Side-chain replacements at an antibody interface with COA8

A glutamate on a helix of human cytochrome c oxidase assembly factor 8 (COA8) sits enclosed by the third heavy-chain loop of the antibody Fv examined here. Around it lies a helical surface rich in lysine and arginine, interrupted by acidic and nonpolar residues. All structures and binding effects described below are computed and, however plausible, have not been measured.

Target sequence: APERGAERRDTAPSGVSRFCPPRKSCHDWIGPPDKYSNLRPVHFYIPENESPLEQKLRKLRQETQEWNQQFWANQNLTFSKEKEEFIHSRLKTKGLGLRTESGQKATLNAEEMADFYKEFLSKNFQKHMYYNRDWYKRNFAITFFMGKVALERIWNKLKQKQKKRSN

Starting antibody: VH: EVQLVESGGGLVQPGRSLRLSCAASGFTFEDYAMNWVRQAPGKGLEWVSGISWNSGFISYADSVQGRFTISRDNGKNSLYLQMNSLRAEDTALYFCAKDSQFWLGVGHFDVWGQGTMVTVSS VL: QSELTQPRSVSGSPGQSVTISCTGSSSNIGYGHMVHWYQQHPGKAPKLLISGNSERPSGVPDRFSGSKSGNTASLTISGLQAEDEADYYCQSYDFSLEGWVFGTGTDVTVL

Structure prediction before any mutation:
């Protein structure tokens, strides 16, 4: 489901992506998969000295995570429901029961299931087009602010080194 | 101390234009999506338009699509609604509403202005 | 265009409970979008009452509660008081319209 999870933190403009708390940082916490979306939520760590720019980046990432989880939770539920309805409908057309002689759920072969996947993608095309558009808009903003935070941290380190050398 | 103050309402003839403004104070305006909501006399609330924090996502109700334009100036902490080709059914009290989030769809409207009245009549 | 359906009015005596329903469609509440509730007294701007289906903002009495199931959300006012006489609106986001939708509104009268 999360095939749109392109890596973001490894694309920092200055090559200093490690100044931001990335999703894999030891300060952020990755929780168990969400029941409905099957995505692992990031629980963002809020340091005591978070700058206004760092706070803005964290809030942008939190909101985008909530948005993404809602989309995939809804898509997973819709996919499962429509898949089962499609299988049931095709089995009825063939005069077959919902279960095999062994009591297992009856299924369709790969060619028949390909029809479902094609129909599902076609039916949901506009929704996924909106999702892709919004995903890029959100991630562009996040990437931009990751760069700004990285520059802020470099500047603060340089100022601290200058103070330490002035003896 | 969070405030939204709408202005620019008035009496106009059908087919004319009017521009509404909303001045924001007491919060970091540039971090939130903003919305216009209207209420015809004696009627319910109708969402009109919304704009994301950076103007990168803008959406309109079908009833106003193509006639109204939402915009914001984060430097002036101001939200705008340009209303063209006004119709009698656009007569309403227009509220400015602050979203709790950066983009539409995830948040809710946590602060409202008092509204500015637009009357479209010949 | 989509509206969320609410009863036109409900009434109750002081101390009674009233419940306002809000019914949407598969593109808004049924899709899984959150439901928010607003209270509006005559001549006043709307005020947030419940967010995220059931969350009360600071300053909202605990006699207000919200819930959601399927295509329907509910606002319950337990222990109705005179100041609760107002109009109440539900709200959700609609993915097919790419915008917000409000309910038709409910006039709550305290007898």
């Amino acid at each position: 489901a999360p095939e749109r999870g392109a890596e973001r933190r490894d694309t920092a403009p200055s090559g200093v992506s490690r100044f931001c708390p990335p999703r894999k940082s030891c300060h952020d916490w990755i929780g168990p998969p969400d029941k409905y979306s099957n995505l692992r939520p990031v629980h963002f760590y809020i340091p005591e000295n978070e700058s206004p720019l760092e706070q803005k980046l964290r809030k942008l990432r939190q909101e985008t995570q909530e948005w993404n989880q809602q989309f995939w939770a809804n898509q997973n539920l819709t996919f499962s429901k429509e898949k089962e309805e499609f299988i049931h409908s095709r089995l009825k057309t063939k005069g077959l029961g919902l279960r095999t002689e062994s009591g297992q759920k009856a299924t369709l072969n790969a060619e028949e299931m390909a029809d479902f996947y094609k129909e599902f993608l076609s039916k949901n095309f506009q929704k996924h087009m909106y999702y892709n558009r919004d995903w890029y808009k959100r991630n562009f903003a996040i990437t931009f602010f990751m760069g700004k935070v990285a520059l802020e941290r470099i500047w603060n380190k340089l100022k601290q080194k200058q103070k330490k050398r002035s003896n | 101390e969070v405030q939204l103050v709408e202005s620019g309402g008035g009496l106009v003839q059908p087919g004319r234009s009017l521009r509404l403004s909303c001045a924001a104070s007491g919060f970091t305006f540039e971090d939130y999506a903003m919305n216009w909501v209207r209420q015809a006399p004696g009627k319910g609330l109708e969402w009109v338009s919304g704009i994301s924090w950076n103007s990168g996502f803008i959406s309109y109700a079908d009833s106003v699509q193509g006639r109204f334009t939402i915009s914001r100036d984060n430097g002036k902490n101001s939200l705008y609604l340009q209303m063209n080709s006004l119709r009698a059914e656009d007569t309403a009290l227009y509220f400015c509403a602050k979203d709790s989030q950066f983009w539409l769809g995830v948040g809710h409207f946590d602060v409202w202005g008092q509204g500015t009245m637009v009357t479209v009549s010949s | 265009q989509s509206e969320l359906t609410q009863p036109r009015s409900v009434s109750g005596s002081p101390g009674q409970s009233v419940t306002i329903s809000c019914t949407g469609s598969s593109s808004n509440i049924g899709y899984g979008h959150m439901v928010h509730w607003y209270q509006q007294h005559p001549g006043k701007a709307p005020k947030l009452l419940i967010s995220g289906n059931s969350e009360r903002p600071s300053g909202v009495p605990d006699r207000f509660s919200g819930s959601k199931s399927g295509n329907t959300a509910s606002l319950t006012i337990s222990g109705l008081q005179a100041e609760d006489e107002a109009d109440y609106y539900c709200q959700s986001y609609d993915f097919s319209l790419e915008g917000w939708v409000f309910g038709t509104g409910t006039d709550v009268t305290v007898l």

Antibody residues carry the prefix H: for the heavy chain or L: for the light chain, and unprefixed residues belong to the target. Numbering is sequential along each chain. Each design is compared with the parent sequence, the best obtained up to that point.

1. The first design changes H:aspartate 31 to glutamate and L:phenylalanine 95 to valine. H:Asp31 lies against Lys56 and forms a salt bridge with it, while L:Phe95 rests on Lys127. Together the replacements greatly reduce predicted affinity, and the parent sequence is kept. The antibody cannot be placed reliably, so contacts offer no explanation. A longer acid may misalign the salt bridge, and valine offers less surface than a ring, but their effects cannot be separated.

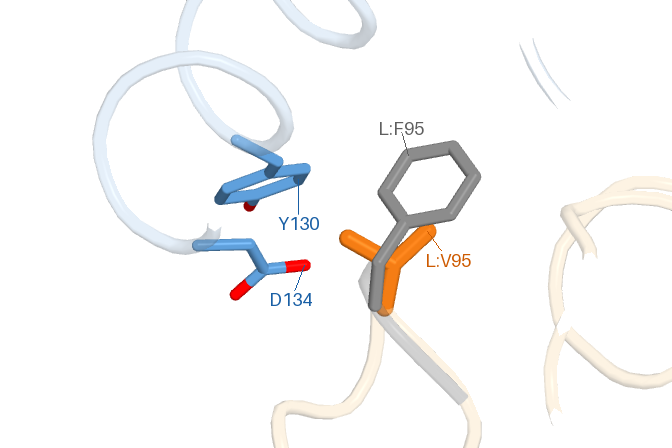
L:phenylalanine 95 to valine near Tyr130 and Asp134, with the parent overlaid on the new pose, the old side chain gray, the new one orange and target residues blue. The close-ups each come from a single predicted structure, whose polar contacts are dashed; the discussion ignores those that don't recur across predictions.

2. This design changes L:tyrosine 31 to threonine in CDR-L1. The tyrosine contacts Asn74 and Lys127, and its backbone hydrogen-bonds to Asn74. The predicted consequence is greatly weakened binding, and the replacement is dropped. No dependable pose emerges, although it is plausible that a short, branched side chain cannot cover the surface reached by a flat ring.

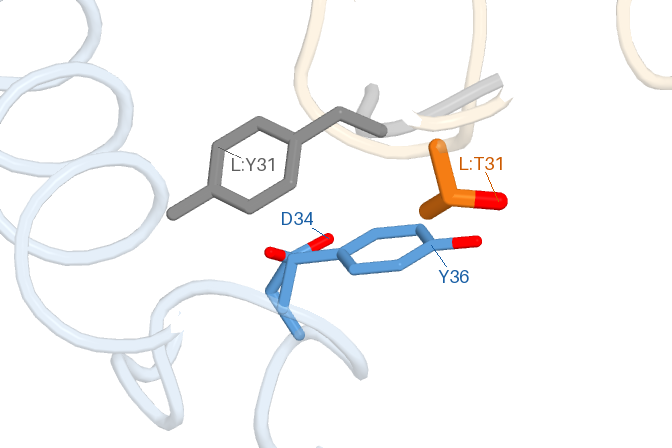
L:tyrosine 31 to threonine with Asp34 and Tyr36, the parent overlaid on the new pose.

3. The replacements are H:phenylalanine 57 to aspartate in CDR-H2 and L:phenylalanine 95 to tryptophan in CDR-L3. H:Phe57 only grazes Arg133, Asp134 and Lys137, and L:Phe95 lies on Lys127. The computed verdict is a gain, and this design becomes the parent sequence. H:Asp57 forms a salt bridge with Lys137, while L:Trp95 spreads across Gln126, Lys127 and Tyr130. As the pose shifts, H:Trp103 leaves Leu60 and Ala141 for Lys137, and H:Asp31 loses its packing against Lys56. The added charge pair, the broader ring or both may be responsible.

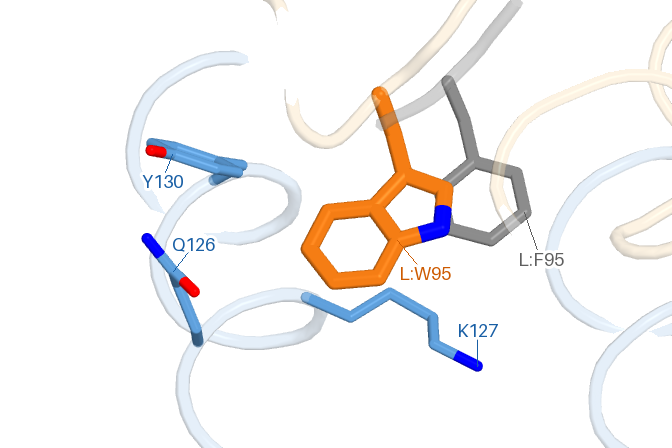
L:phenylalanine 95 to tryptophan beside Gln126, Lys127 and Tyr130.

4. In CDR-H3, the replacement is H:tryptophan 103 to aspartate. The tryptophan lies against Lys137 and Arg138, and its backbone hydrogen-bonds to Glu63. The variant is predicted to bind far worse and is set aside. Its pose is too uncertain to interpret. Although the neighbours are basic, the position probably depends on a broad ring lying along their side chains, which a small carboxylate cannot imitate.

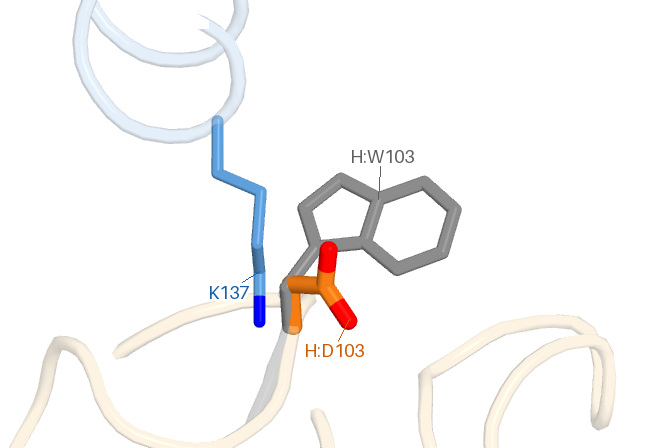
H:tryptophan 103 to aspartate with Lys137, the parent superposed on the new pose.

5. This design changes H:tryptophan 53 to glutamate in CDR-H2, where the indole touches Lys56, Leu60 and Phe145. The replacement reduces modelled affinity and is not retained. H:Glu53 finds no stable contact, and the antibody shifts. H:Trp103 regains Leu60 and Ala141 and L:Tyr31 hydrogen-bonds to the backbone of Tyr131, but L:Glu98 loses its salt bridge with Arg133. A carboxylate, which is costly to strip of water, probably suits the nonpolar Leu60 and Phe145 poorly.

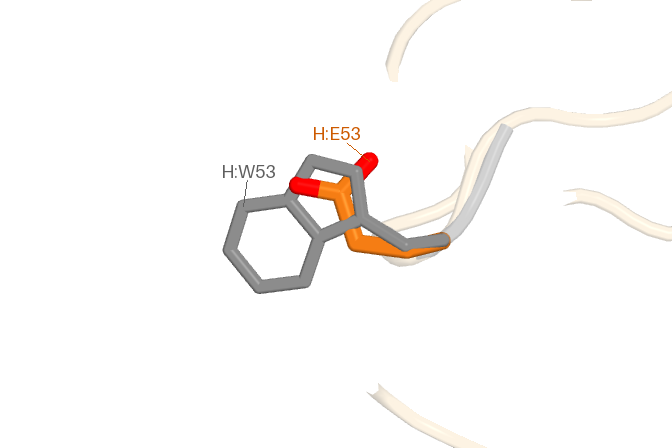
H:tryptophan 53 to glutamate, with the parent overlaid on the new pose and no target residue near enough to draw.

6. At the same position, H:tryptophan 53 to histidine puts a smaller ring in place of the one touching Lys56, Leu60 and Phe145. The expected consequence is preserved binding, and the parent sequence stands. H:His53 makes no lasting contact, and L:Tyr31 parts from Lys127. Elsewhere, H:Asp57 gains a salt bridge with Arg133, the H:Leu104 backbone bonds to Lys137, and L:Glu55 meets Lys59. These contacts may compensate, and the comparison with glutamate suggests that losing the indole matters less than introducing an acid.

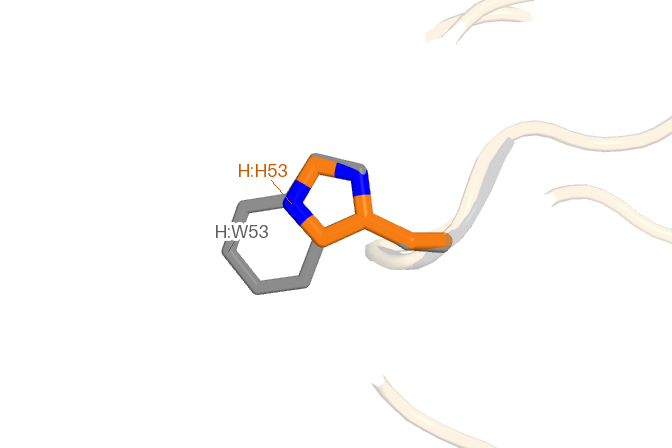
H:tryptophan 53 to histidine, with the parent overlaid on the new pose and no target residue within drawing distance.

7. Two CDR-H3 replacements come together, H:glutamine 101 to arginine and H:tryptophan 103 to tyrosine. The glutamine touches Glu63, while the tryptophan contacts Lys137 and Arg138 and bonds to Glu63 through its backbone. The prediction is a gain, and both are carried forward. In a shifted pose, H:Arg101 still touches Glu63 and adds a salt bridge with Glu66. H:Tyr103 keeps the backbone bond and the Arg138 contact. H:Asp31 again lies against Lys56, while L:Tyr31 loses Phe71 and L:Trp95 loses Gln126. A cation beside two glutamates is an attractive explanation, but neither replacement is tested alone.

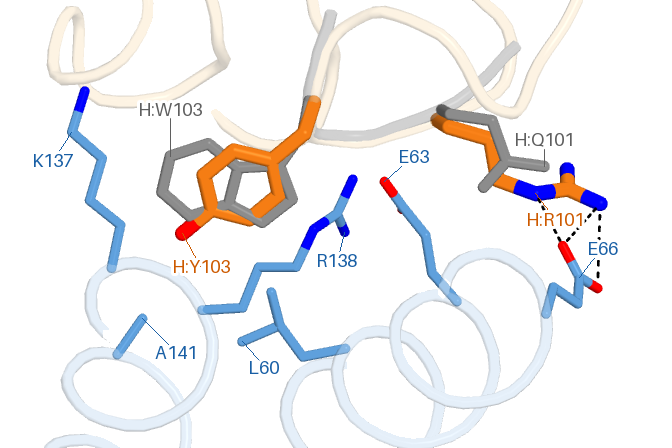
H:tryptophan 103 to tyrosine and H:glutamine 101 to arginine among Leu60, Glu63, Glu66, Lys137, Arg138 and Ala141.

8. This design changes H:arginine 101 to histidine and L:tyrosine 31 to histidine. The arginine touches Glu63 and pairs with Glu66. In this parent, the tyrosine contacts Tyr36, Ala73 and Leu77 and makes a backbone bond to Asn74. The variant is predicted to bind about as well and is not adopted. H:His101 touches both glutamates and hydrogen-bonds to Glu66, while L:His31 touches Asn74 and Lys127 and hydrogen-bonds to the latter. H:Asp57 also settles against Lys137. Histidine may retain enough packing and polar bonding at both sites.

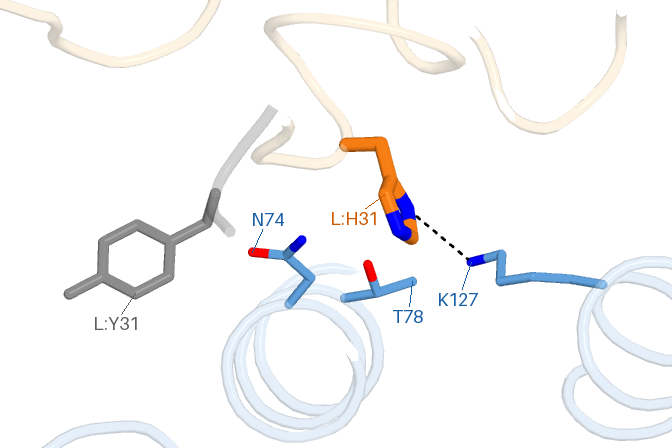
L:tyrosine 31 to histidine with Asn74, Thr78 and Lys127, the parent overlaid on the new pose.

9. The replacements are H:aspartate 57 to tryptophan and L:glutamate 98 to leucine. Both acids lie near the like charge of Asp134, and L:Glu98 also touches Tyr130 and pairs with Arg133. The combination is neutral with respect to predicted affinity, so the parent sequence remains. H:Trp57 covers Arg133, Asp134 and Lys137, while L:Leu98 keeps only Tyr130. New contacts join H:Val106 to Gln70, L:Tyr31 to Lys81 and L:His33 to Asn74. Added packing and reduced repulsion may balance the lost salt bridge.

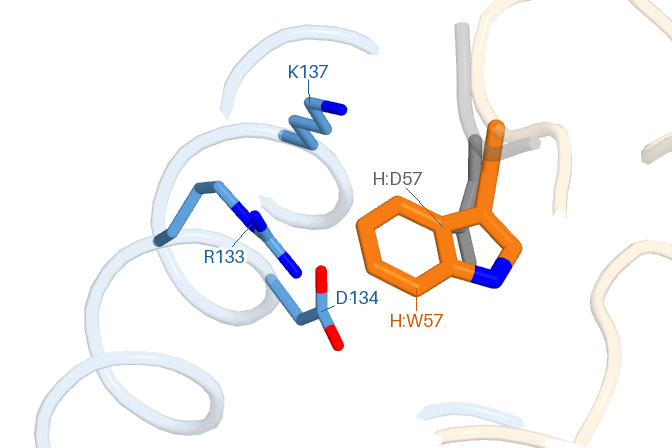
H:aspartate 57 to tryptophan beside Arg133, Asp134 and Lys137.

10. This design changes H:arginine 101 to lysine and H:phenylalanine 102 to arginine. H:Arg101 engages Glu63 and Glu66, and H:Phe102 nestles among Lys56, Lys59, Leu60 and Glu63, with a backbone bond to the last. The computed consequence is much weaker binding, and neither replacement is kept. No trustworthy pose is available. Arginine at H:102 would remove a nonpolar ring and bring positive charge near two lysines, making it the likelier cause, though H:Lys101 may contribute.

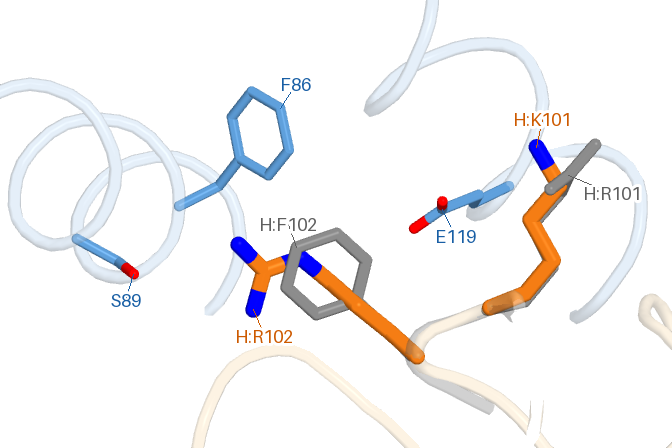
H:phenylalanine 102 to arginine and H:arginine 101 to lysine with Phe86, Ser89 and Glu119, the parent superposed on the new pose.

11. The replacement H:valine 106 to serine alters a CDR-H3 residue that contacts Glu63, Glu66 and Trp67. The modelled verdict is a slight gain, and the design becomes the parent sequence. H:Ser106 only brushes Glu63 and Arg138, so the contacts do not readily explain the result. A small hydroxyl group may simply be easier to accommodate among charged neighbours.

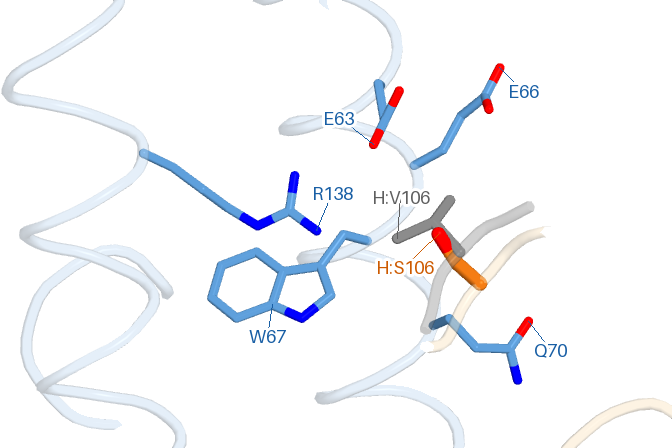
H:valine 106 to serine among Glu63, Glu66, Trp67, Gln70 and Arg138.

12. This design changes H:tyrosine 103 to histidine. The tyrosine rests on Arg138 and bonds to Glu63 through its backbone. The variant is predicted to bind far worse, and tyrosine stays. H:His103 keeps both contacts and even adds hydrogen bonds to Glu63 and Arg138. H:Asp57, L:Tyr31 and L:Gly32 gain contacts with Lys137, Phe71 and Asn74, respectively. However, H:Gly56 loses its backbone bond to Lys137, and L:Tyr31 loses its packing against Asn74 and its bond to Gln75. These losses may matter, and added hydrogen bonds seem a poor substitute for a larger, less polar ring.

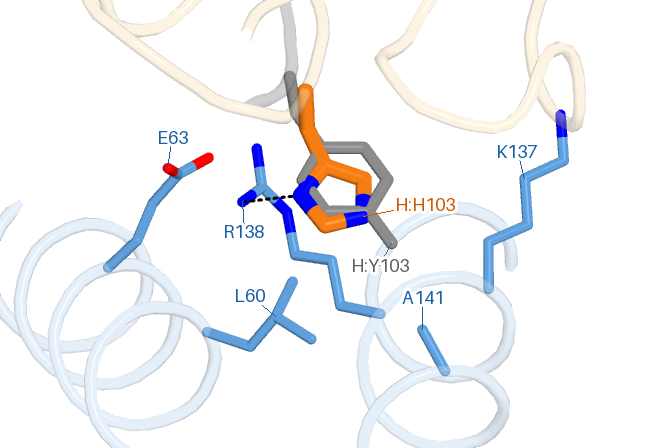
H:tyrosine 103 to histidine among Leu60, Glu63, Lys137, Arg138 and Ala141.

13. The replacements are H:tryptophan 53 to aspartate and L:tryptophan 95 to methionine. The first ring contacts Lys56, Leu60 and Phe145, and the second Lys127 and Tyr130. The pair sharply reduces predicted affinity and is discarded. In an altered pose, H:Asp53 pairs with Lys56, while H:Glu30 loses its own salt bridge to that lysine. L:Met95 keeps Tyr130 and makes a backbone bond to Arg133. H:Phe102 reaches Phe145 and H:Tyr103 reaches Leu60, but the bond from H:Gly56 to Lys137 disappears. Exchanging one salt bridge for another probably cannot repay the lost aromatic surface, although each replacement's share is unknown.

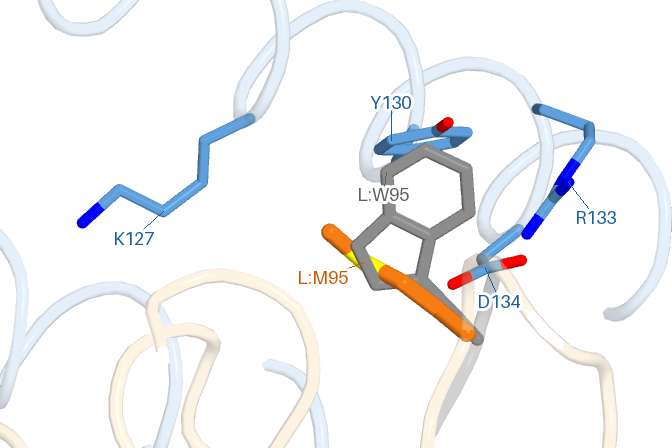
L:tryptophan 95 to methionine with Lys127, Tyr130, Arg133 and Asp134, the parent overlaid on the new pose.

14. This design changes H:glycine 56 to proline and L:tyrosine 31 to leucine. The glycine backbone bonds to Lys137, and the tyrosine contacts Asn74, Gln75 and Lys127, hydrogen-bonding to Gln75. The predicted consequence is weakened binding, and the parent sequence is retained. H:Pro56 has no stable contact, and L:Leu31 keeps Lys127 and makes a backbone bond to Asn74 but loses Gln75. H:Trp53 parts from Lys56, while gains elsewhere include L:Met34 against Gln70. Proline may distort CDR-H2, and leucine lacks the ring and hydroxyl, so either could be responsible.

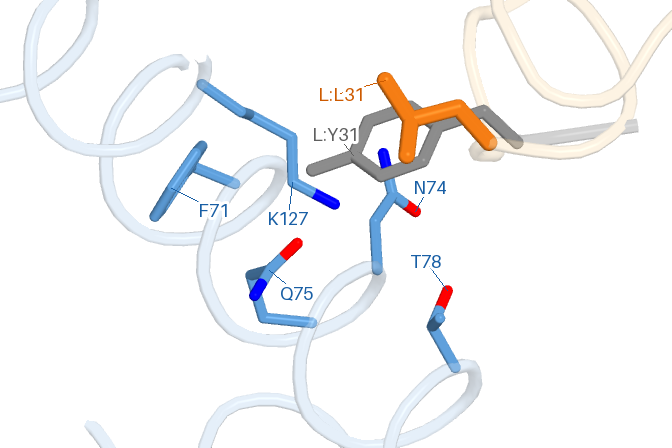
L:tyrosine 31 to leucine among Phe71, Asn74, Gln75, Thr78 and Lys127.

Design 11 ranks highest overall, with a confidently modelled interface and far better predicted binding than the start. It carries H:Asp57, H:Arg101, H:Tyr103, H:Ser106 and L:Trp95.

Final sequence: VH: EVQLVESGGGLVQPGRSLRLSCAASGFTFEDYAMNWVRQAPGKGLEWVSGISWNSGDISYADSVQGRFTISRDNGKNSLYLQMNSLRAEDTALYFCAKDSRFYLGSGHFDVWGQGTMVTVSS VL: QSELTQPRSVSGSPGQSVTISCTGSSSNIGYGHMVHWYQQHPGKAPKLLISGNSERPSGVPDRFSGSKSGNTASLTISGLQAEDEADYYCQSYDWSLEGWVFGTGTDVTVL

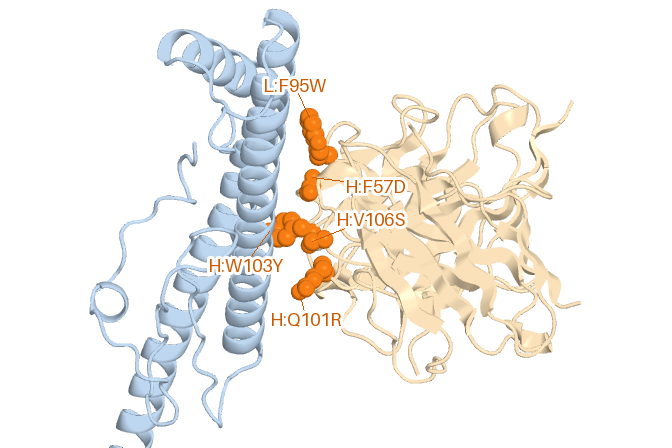
The whole final complex, with the target pale blue, the antibody pale orange and side chains that differ from the start shown as orange spheres.

The predictions favor an interface centred on CDR-H3, whose backbone bonds to Glu63. They favor phenylalanine at H:102 against Leu60 and the adjacent lysines, tyrosine or tryptophan at H:103 against Arg138, and a partner for Glu66, such as arginine or histidine, at H:101. Serine has a slight advantage over valine at H:106. On the light chain, they favor a ring capable of hydrogen bonding at L:31 and a broad aromatic at L:95 over Lys127 and Tyr130. At the margins, the best design pairs H:Glu30 and H:Asp31 with Lys56, H:Asp57 with Lys137 and L:Glu98 with Arg133, although the last two acids can jointly give way to nonpolar residues.

The predictions disfavor an acid at H:53 near Leu60 and Phe145, aspartate or histidine at H:103, and threonine at L:31. With less certainty, because the replacements come in pairs, they also disfavor arginine at H:102, proline at H:56, leucine at L:31 and loss of the ring at L:95. Charged as this surface is, they generally favor aromatic rings along its lysine and arginine side chains, with complementary charges placed around those rings.